# Changes to a minibinder against a Methylophaga DUF3861 protein

The target was a DUF3861 domain-containing protein from Methylophaga.

Target sequence: MNKPMRVTLQPVINQDSNIYSVSPISFYIDEQDELFLLAERLQQRGDFNAESAASFALGLKLLSDVMAEKKHKAIFSDFQPFFSHFLDLIKQAHQQEIVSHCG

Starting binder: NSSSTSDELKTIAIKGIASIAFALAIYDRNRSSAIQFVEAAIEHAKEGMKDDDPDIRELYKTFYDFYRALLKEFKN

The predicted pose of the binder on its target:
């Protein structure tokens, strides 16, 4: 069941806050199940903690959606091969860490 | 060797890509904040282009070029 999910960027009030980022920012995404599953898989890899896994999964989902929506623009179609290569590097680095640890 | 490279790749993913993804998601509703997210990603990539590893420098250069192109689109 695909339901919209609202993502809210809520500022944390502290002495380090920038004045221009006081107001929360919200937006909607459609693929909730895919996002939570990806975050869970990243955390199970052992090289991301829960917060980093969630942040990366959300970023990947958002970027992938925009790149698919705007694939007609050269900026995104030109970037796609580099983005795919980057994801492969992350996968390869994780596999190497597993092998080294077990070796 | 592998530990340092893996940490840098994760840093790129978390700081750079997440910022750009959020900027793209909110651009229509809050252009000013979207631009700030892209500018933060640009600053991060500039620091990465100073890395000792030439492969890491080239990776950050590729992201930097993309971020700069995106910023130009947002400011139009």
């Amino acid at each position: 069941m695909n339901k919209p999910m609202r993502v809210t960027l809520q500022p944390v009030i502290n002495q380090d806050s920038n004045i221009y980022s006081v107001s929360p920012i919200s937006f909607y995404i459609d693929e909730q199940d895919e996002l939570f599953l990806l975050a869970e898989r990243l955390q199970q890899r052992g090289d991301f903690n829960a917060e980093s896994a969630a942040s990366f999964a959300l970023g990947l989902k958002l970027l992938s959606d925009v790149m698919a929506e705007k694939k007609h623009k050269a900026i995104f179609s030109d970037f796609q091969p580099f983005f795919s290569h980057f994801l492969d590097l992350i996968k390869q680095a994780h596999q190497q860490e597993i092998v080294s640890h077990c070796g | 060797n592998s530990s340092s490279t893996s940490d840098e790749l994760k840093t790129i993913a978390i700081k750079g890509i997440a910022s750009i993804a959020f900027a793209l998601a909110i651009y229509d509703r809050n252009r000013s904040s979207a631009i700030q997210f892209v500018e933060a990603a640009i600053e991060h990539a500039k620091e990465g282009m100073k890395d000792d590893d030439p492969d890491i420098r080239e990776l950050y250069k590729t992201f930097y070029d993309f971020y700069r192109a995106l910023l130009k689109e947002f400011k139009n």

All structures and outcomes here were computed rather than measured, so experiments might disagree.

## The far end of helix 1 and its surroundings

Once Leu24 to Phe, Ala25 to Val and Glu73 to Ala were introduced, the binder was predicted to bind more weakly. In the starting design, the initial reference, binder Leu24 had rested on target Val66 and Phe76, Ala25 on target Phe27 and Leu62, and Glu73 in helix 3 had paired with target Lys73. The candidate gave no reliable pose, so crowding and the loss of a salt bridge both remained possible causes.

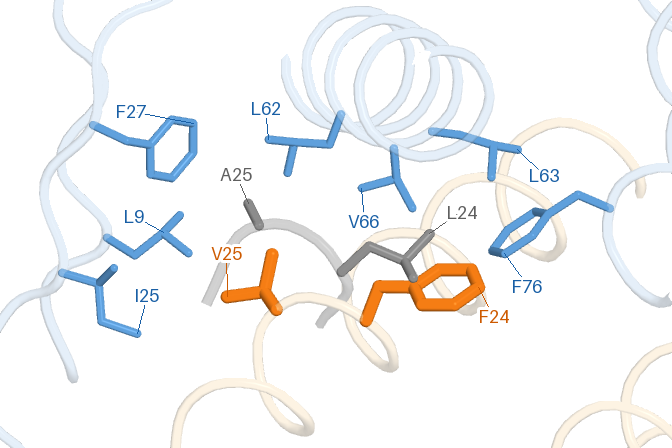
Leu24 to Phe and Ala25 to Val near target Phe27, Leu62, Val66 and Phe76, with old side chains gray, new ones orange and target residues blue. Dashes in these pictures mark polar contacts in a single prediction; the description keeps to bonds found in a majority of the models.

The Asn30 to Arg variant was a weaker predicted binder than the reference. Binder Asn30, in the loop after helix 1, had only grazed target Ile25. The new complex could not be placed with confidence, and the contacts offered no explanation.

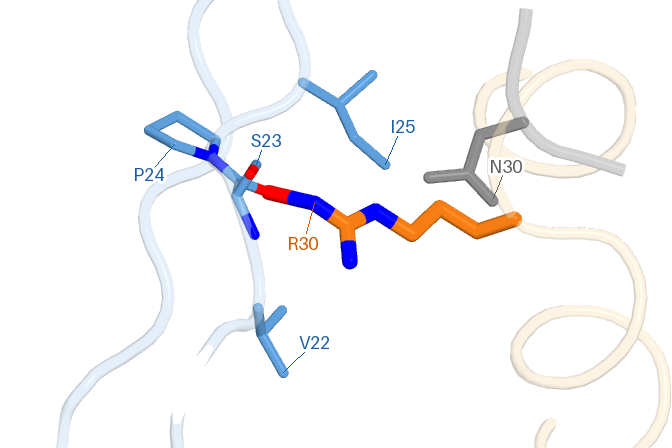
Asn30 to Arg beside target Val22, Ser23, Pro24 and Ile25.

## The central face of helix 1

With Ile17 changed to Leu, the binder was expected to bind less readily. Binder Ile17 had lain against target Phe83 and Phe86. Leucine has the same size but branches farther from the backbone, which may have suited those rings less well, though no trustworthy pose was available to check. The starting design remained the reference.

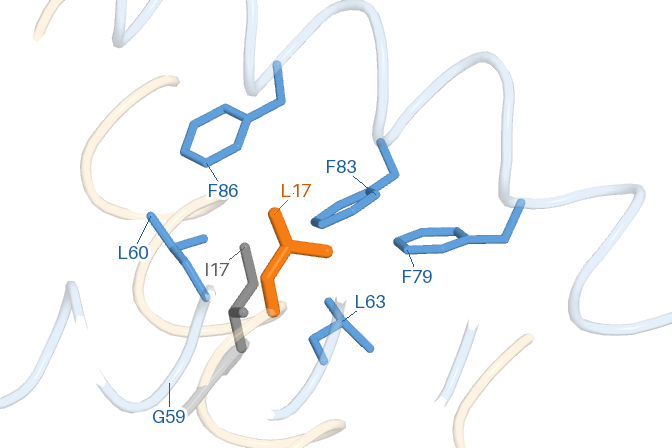
Ile17 to Leu among target Leu60, Leu63, Phe79, Phe83 and Phe86.

Once Lys10 to Phe, Ile14 to Leu and Ala21 to Gly were made, predicted binding became far tighter. Binder Lys10 had touched target Asp47 and Phe48, with a hydrogen bond to the Asp47 backbone. In a shifted pose, Phe10 instead settled against target Leu42, Arg45, Phe86 and Ile90, a largely nonpolar group suited to an aromatic ring. Binder Ile14 had met target Phe48 and Ser52, whereas Leu14 reached Leu42, Phe48, Phe56, Leu60 and Phe86.

Binder Ala21 had pressed on target Gly59, Leu62 and Leu63, which Gly21 only brushed, and removing the methyl group may have let the helix reseat. Binder Thr11 and Lys15 picked up target Phe48 and Phe56, respectively, while binder Leu9 left target Phe86, Leu89 and Ile90. Better hydrophobic burial was a plausible cause, but no single change could be credited. This candidate became the reference.

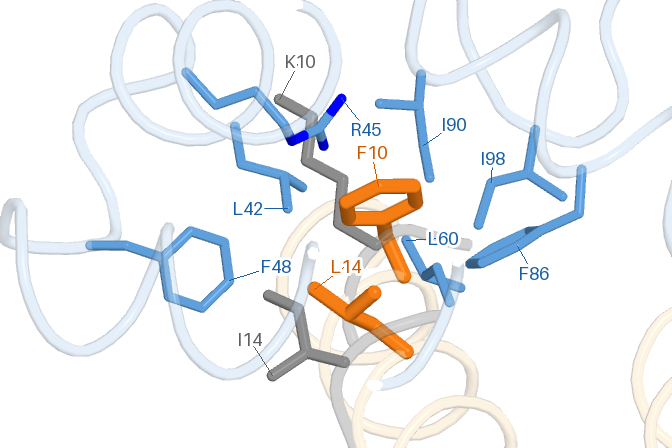
Lys10 to Phe and Ile14 to Leu near target Leu42, Arg45, Phe48, Leu60, Phe86 and Ile90, with the old binder laid onto the new pose.

## The loop and the end of helix 3

On this background, the Asn30 to Arg variant was a stronger predicted binder than the reference, and it was carried forward. Binder Asn30 had held no lasting contact, while Arg30 lay against target Ile25 and hydrogen-bonded to the backbone of target Ser23. Elsewhere, binder Ile17 gained target Leu63 and Phe82, and binder Leu14 lost target Leu60. The same change had hurt earlier, suggesting that the shifted pose had brought a partner within the long side chain's reach.

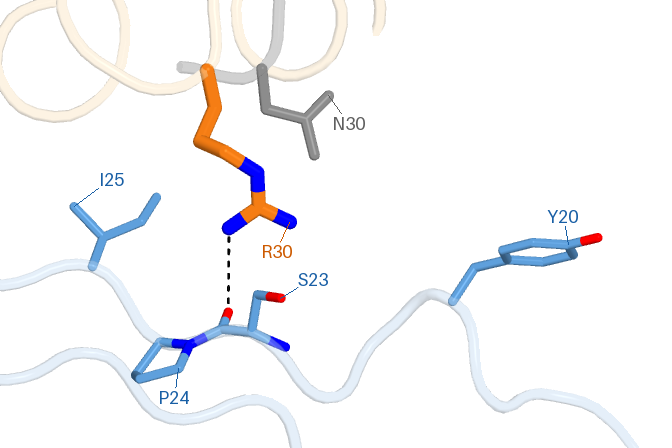
Asn30 to Arg beside target Tyr20, Ser23, Pro24 and Ile25.

With Glu73 changed to Asp, the binder was predicted to bind about as before. Both acids formed a salt bridge with target Lys73, so the shorter side chain apparently reached well enough. The reference kept Glu73.

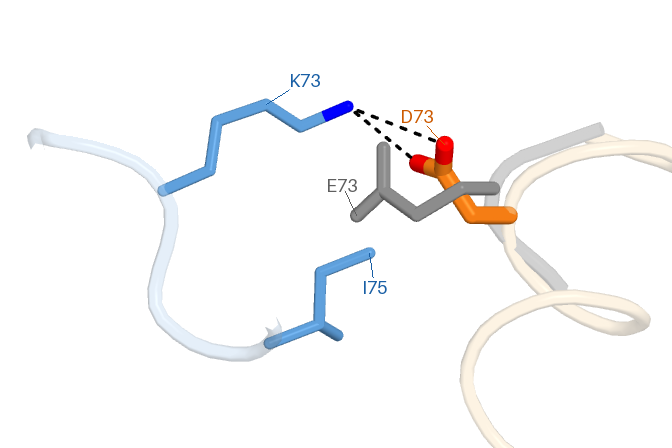
Glu73 to Asp next to target Lys73 and Ile75.

## Helix 1 and positions outside the interface

Once Ile17 to Leu, Asp28 to Glu and Arg29 to Lys were introduced, the binder became tighter in the predictions, and all three were kept. Binder Ile17 had contacted target Leu60, Leu63, Phe82, Phe83 and Phe86; Leu17 contacted Leu63, Phe79 and Phe86. Neither acid at binder position 28 engaged the target steadily. Binder Lys29 only skimmed target Ile25, where Arg29 had packed, and lost the hydrogen bond to the target Ser26 backbone.

Binder Thr62 and Phe63 gained target Phe79, and binder Leu14 recovered target Leu60, so the benefit may have come from wider repacking. Leu17, unfavorable alone in the starting design, could not be given the credit.

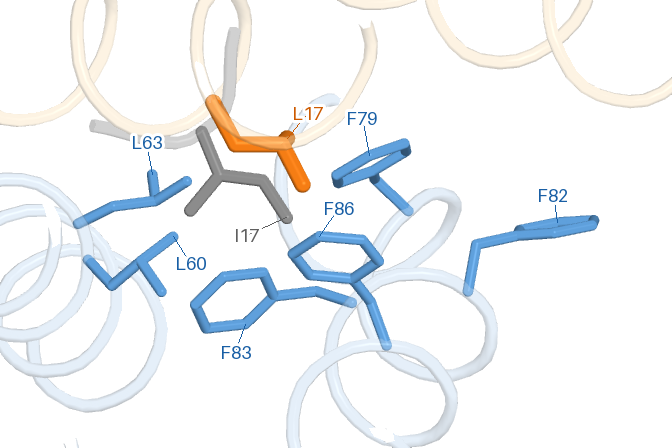
Ile17 to Leu among target Leu60, Leu63, Phe79, Phe82, Phe83 and Phe86.

The candidate carrying Glu8 to Lys, Ser33 to Val and Lys72 to Glu was a weaker predicted binder than the reference and was dropped. These positions, one in each helix, had no stable target contact before or after. Even so, binder Phe10 lost target Arg45 and Phe86 while gaining Phe48, and binder Leu14 lost target Leu42. An indirect effect of charge or helix stability was possible, but the responsible change was unclear.

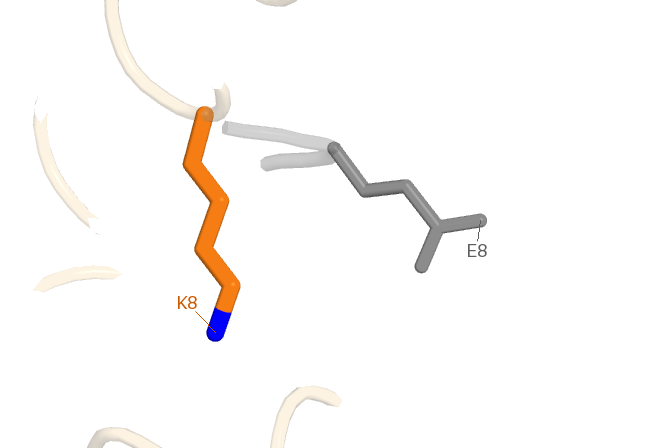
Glu8 to Lys, with no target residue close enough to be drawn.

## Hydrophobic contacts along helices 1 and 3

With Phe22 changed to Glu, Leu24 to Val and Arg30 to Lys, the binder was expected to bind far less readily. Binder Phe22 had covered target Leu9, Leu58, Gly59 and Leu62, Leu24 had met target Val66 and Phe76, and Arg30 had held target Ser23 and Ile25. No dependable pose emerged. Burying a carboxylate among leucines would probably be costly, though the two shortened side chains could also have contributed.

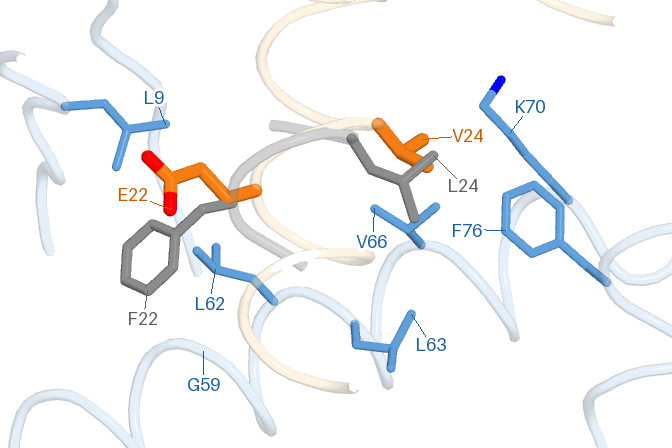
Phe22 to Glu and Leu24 to Val near target Leu9, Gly59, Leu62, Val66 and Phe76.

Once Phe10 to Leu was made alone, predicted binding weakened. Binder Leu10 retained target Arg45 and Phe86 but no longer reached Leu42 or Ile90. Hydrophobicity alone thus seemed insufficient, with the larger ring probably needed to span this site. Phe10 stayed.

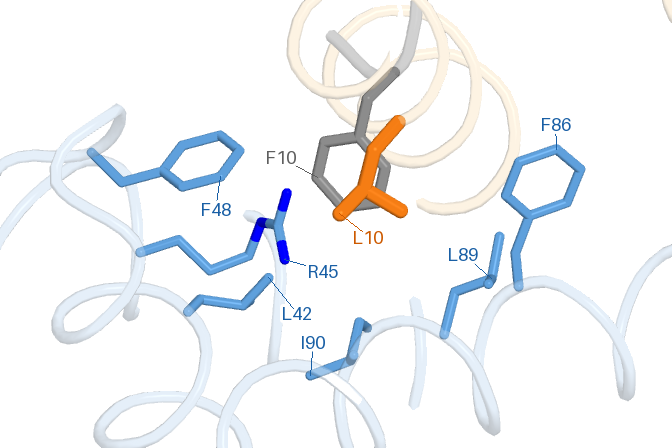
Phe10 to Leu among target Leu42, Arg45, Phe86 and Ile90.

The variant with Leu14 to Ile, Gly21 to Val and Leu24 to Ile was a far weaker predicted binder than the reference. Binder Leu14 had occupied the hydrophobic cluster around target Phe56, Gly21 had lain just off target Gly59, Leu62 and Leu63, and Leu24 had leaned on target Val66 and Phe76. All the replacements branch close to the backbone, and valine may have lacked room where glycine sat. Without a credible pose, that remained an inference.

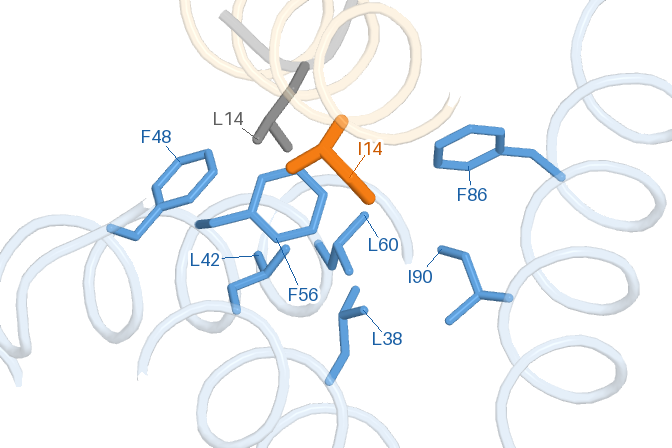
Leu14 to Ile among target Leu42, Phe48, Phe56, Leu60 and Phe86.

With Gly21 changed to Phe, Phe63 to Leu and Phe66 to Trp, the binder was computed to bind far less readily. In helix 3, binder Phe63 had touched target Phe79, and binder Phe66 had met target Ile75, Phe76 and Phe79. The candidate's placement was uncertain. A ring at position 21 could have held helix 1 off the target, but its effect was not separated from those in helix 3. The reference stood.

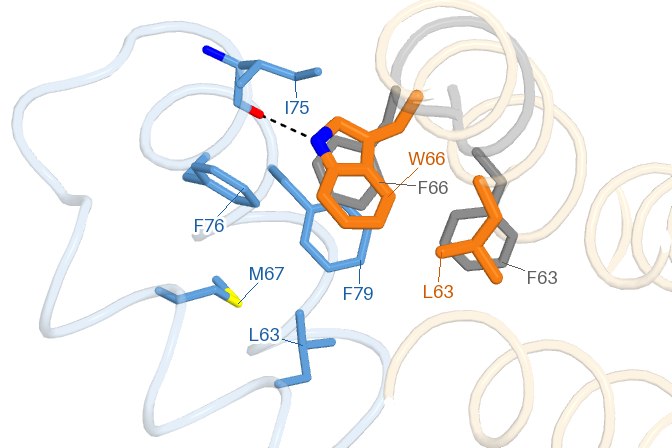
Phe66 to Trp and Phe63 to Leu near target Leu63, Met67, Ile75, Phe76 and Phe79.

## The rim and the core of the interface

Once Glu73 to Asp was introduced into the current reference, predicted binding was neither appreciably tighter nor weaker. The salt bridge to target Lys73 again survived, consistent with charge mattering more than length here. The change was not adopted.

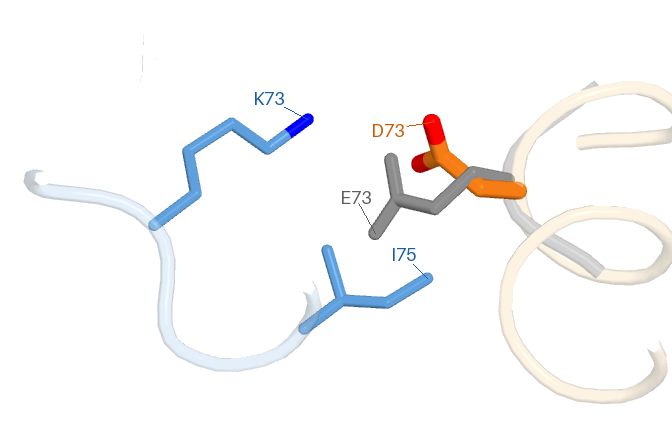
Glu73 to Asp beside target Lys73 and Ile75.

The candidate with Phe10 to Tyr, Ala18 to Leu and Arg30 to Tyr was a far weaker predicted binder than the reference. Of the target partners of binder Phe10, Tyr10 kept only Ile90. Binder Ala18 had sat on target Phe56 and Gly59, whereas Leu18 met Ser55 and Phe56. Binder Tyr30 stayed on target Ile25 but lacked the hydrogen bond to Ser23, and binder Leu17 lost target Leu63 and Phe79. A hydroxyl in a nonpolar site, added bulk under helix 1 and the missing bond could each have played a part.

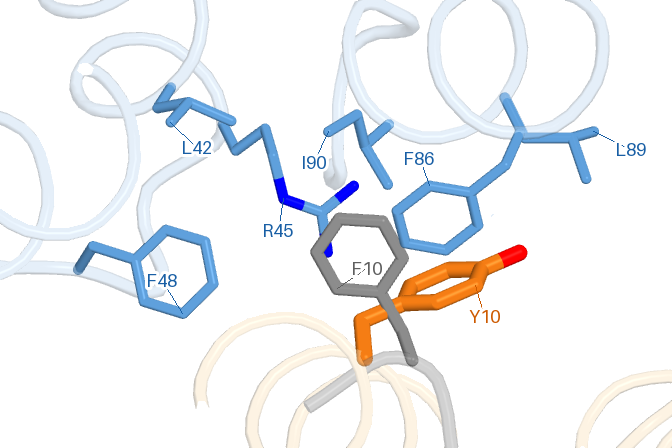
Phe10 to Tyr near target Leu42, Arg45, Phe86 and Ile90.

With Leu14 changed to Glu, Phe66 to Trp and Glu73 to Trp, the binder was expected to bind much less readily. Binder Glu14 lost target Leu60 but remained among Leu42, Phe48, Phe56 and Phe86, probably a poor setting for a charge. Binder Trp66 kept target Phe79 but exchanged Ile75 and Phe76 for Asp78. Binder Trp73 lay on target Lys70 and Phe76, giving up the salt bridge. The individual costs were unresolved, and none of the changes was kept.

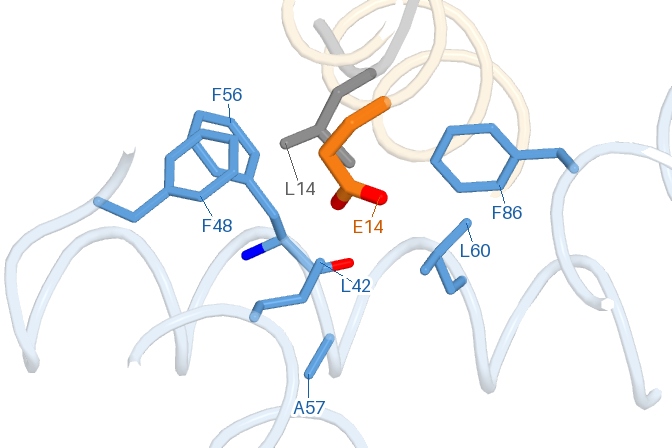
Leu14 to Glu among target Leu42, Phe48, Phe56, Leu60 and Phe86.

Once Phe22 to Met, Arg30 to Met and Glu73 to Ile were introduced, modelled binding became far weaker. Binder Met22 held target Leu58 and Leu62 but lost Leu9 and Gly59. Binder Met30 kept only target Ile25, and binder Ile73 touched target Ile75 in place of the bridge to Lys73. These nonpolar contacts apparently could not make up for losing a ring and the polar links together, and the reference was retained.

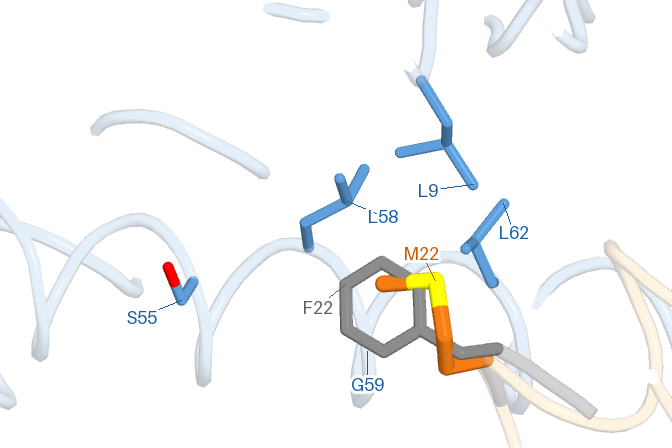
Phe22 to Met near target Leu9, Ser55, Leu58, Gly59 and Leu62.

The Lys72 to Glu variant was essentially no different from the reference in predicted binding and was not kept. Neither side chain at this helix 3 position made lasting contact with the target, although binder Lys29 gained target Ile25 and binder Leu59 gained target Phe82. The earlier loss involving this change therefore probably arose from Glu8 to Lys, Ser33 to Val or the combination.

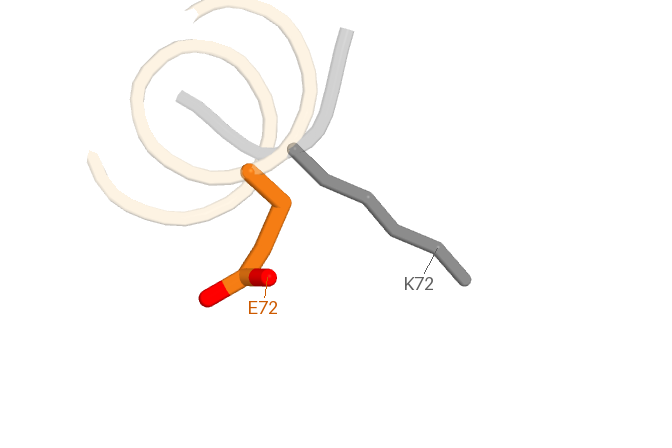
Lys72 to Glu, with no target residue near enough to be shown.

## The whole interface

The best design overall was the candidate that introduced Ile17 to Leu, Asp28 to Glu and Arg29 to Lys, on top of Lys10 to Phe, Ile14 to Leu, Ala21 to Gly and Asn30 to Arg. It was predicted to bind far better than the start, with a confidently modelled interface.

Final binder: NSSSTSDELFTIALKGLASIGFALAIYEKRRSSAIQFVEAAIEHAKEGMKDDDPDIRELYKTFYDFYRALLKEFKN

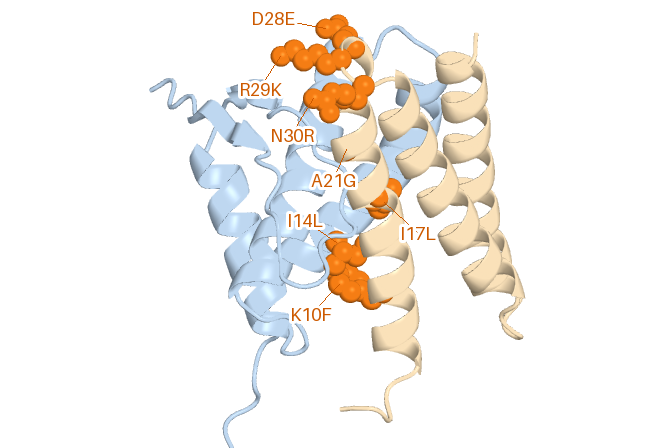
The whole final complex, with the target pale blue, the binder pale orange and side chains that differ from the start as orange spheres.

The predictions favored a long hydrophobic face on binder helix 1. Phe10 spanned target Leu42, Arg45, Phe86 and Ile90 and outperformed leucine in a direct comparison. Binder Leu14 sat among target Phe48, Phe56 and Leu60, binder Leu17 met target Leu63, Phe79 and Phe86, and binder Phe22 covered target Leu9, Leu58 and Leu62. Small residues at binder positions 18 and 21 appeared to suit the close approach to target Gly59. Binder Leu24, Phe63 and Phe66 extended the face toward target Phe76 and Phe79. Most of these preferences rested on grouped changes.

At the edges, the predictions favored binder Arg30, bonded to the target Ser23 backbone, and accepted either acid at binder position 73 opposite target Lys73. They disfavored candidates that put charge at binder positions 14 or 22, added bulk at 18 or 21, or replaced the polar links with nonpolar side chains. These preferences also depended on context, since Arg30 lowered predicted binding in the starting design and raised it after the pose had shifted.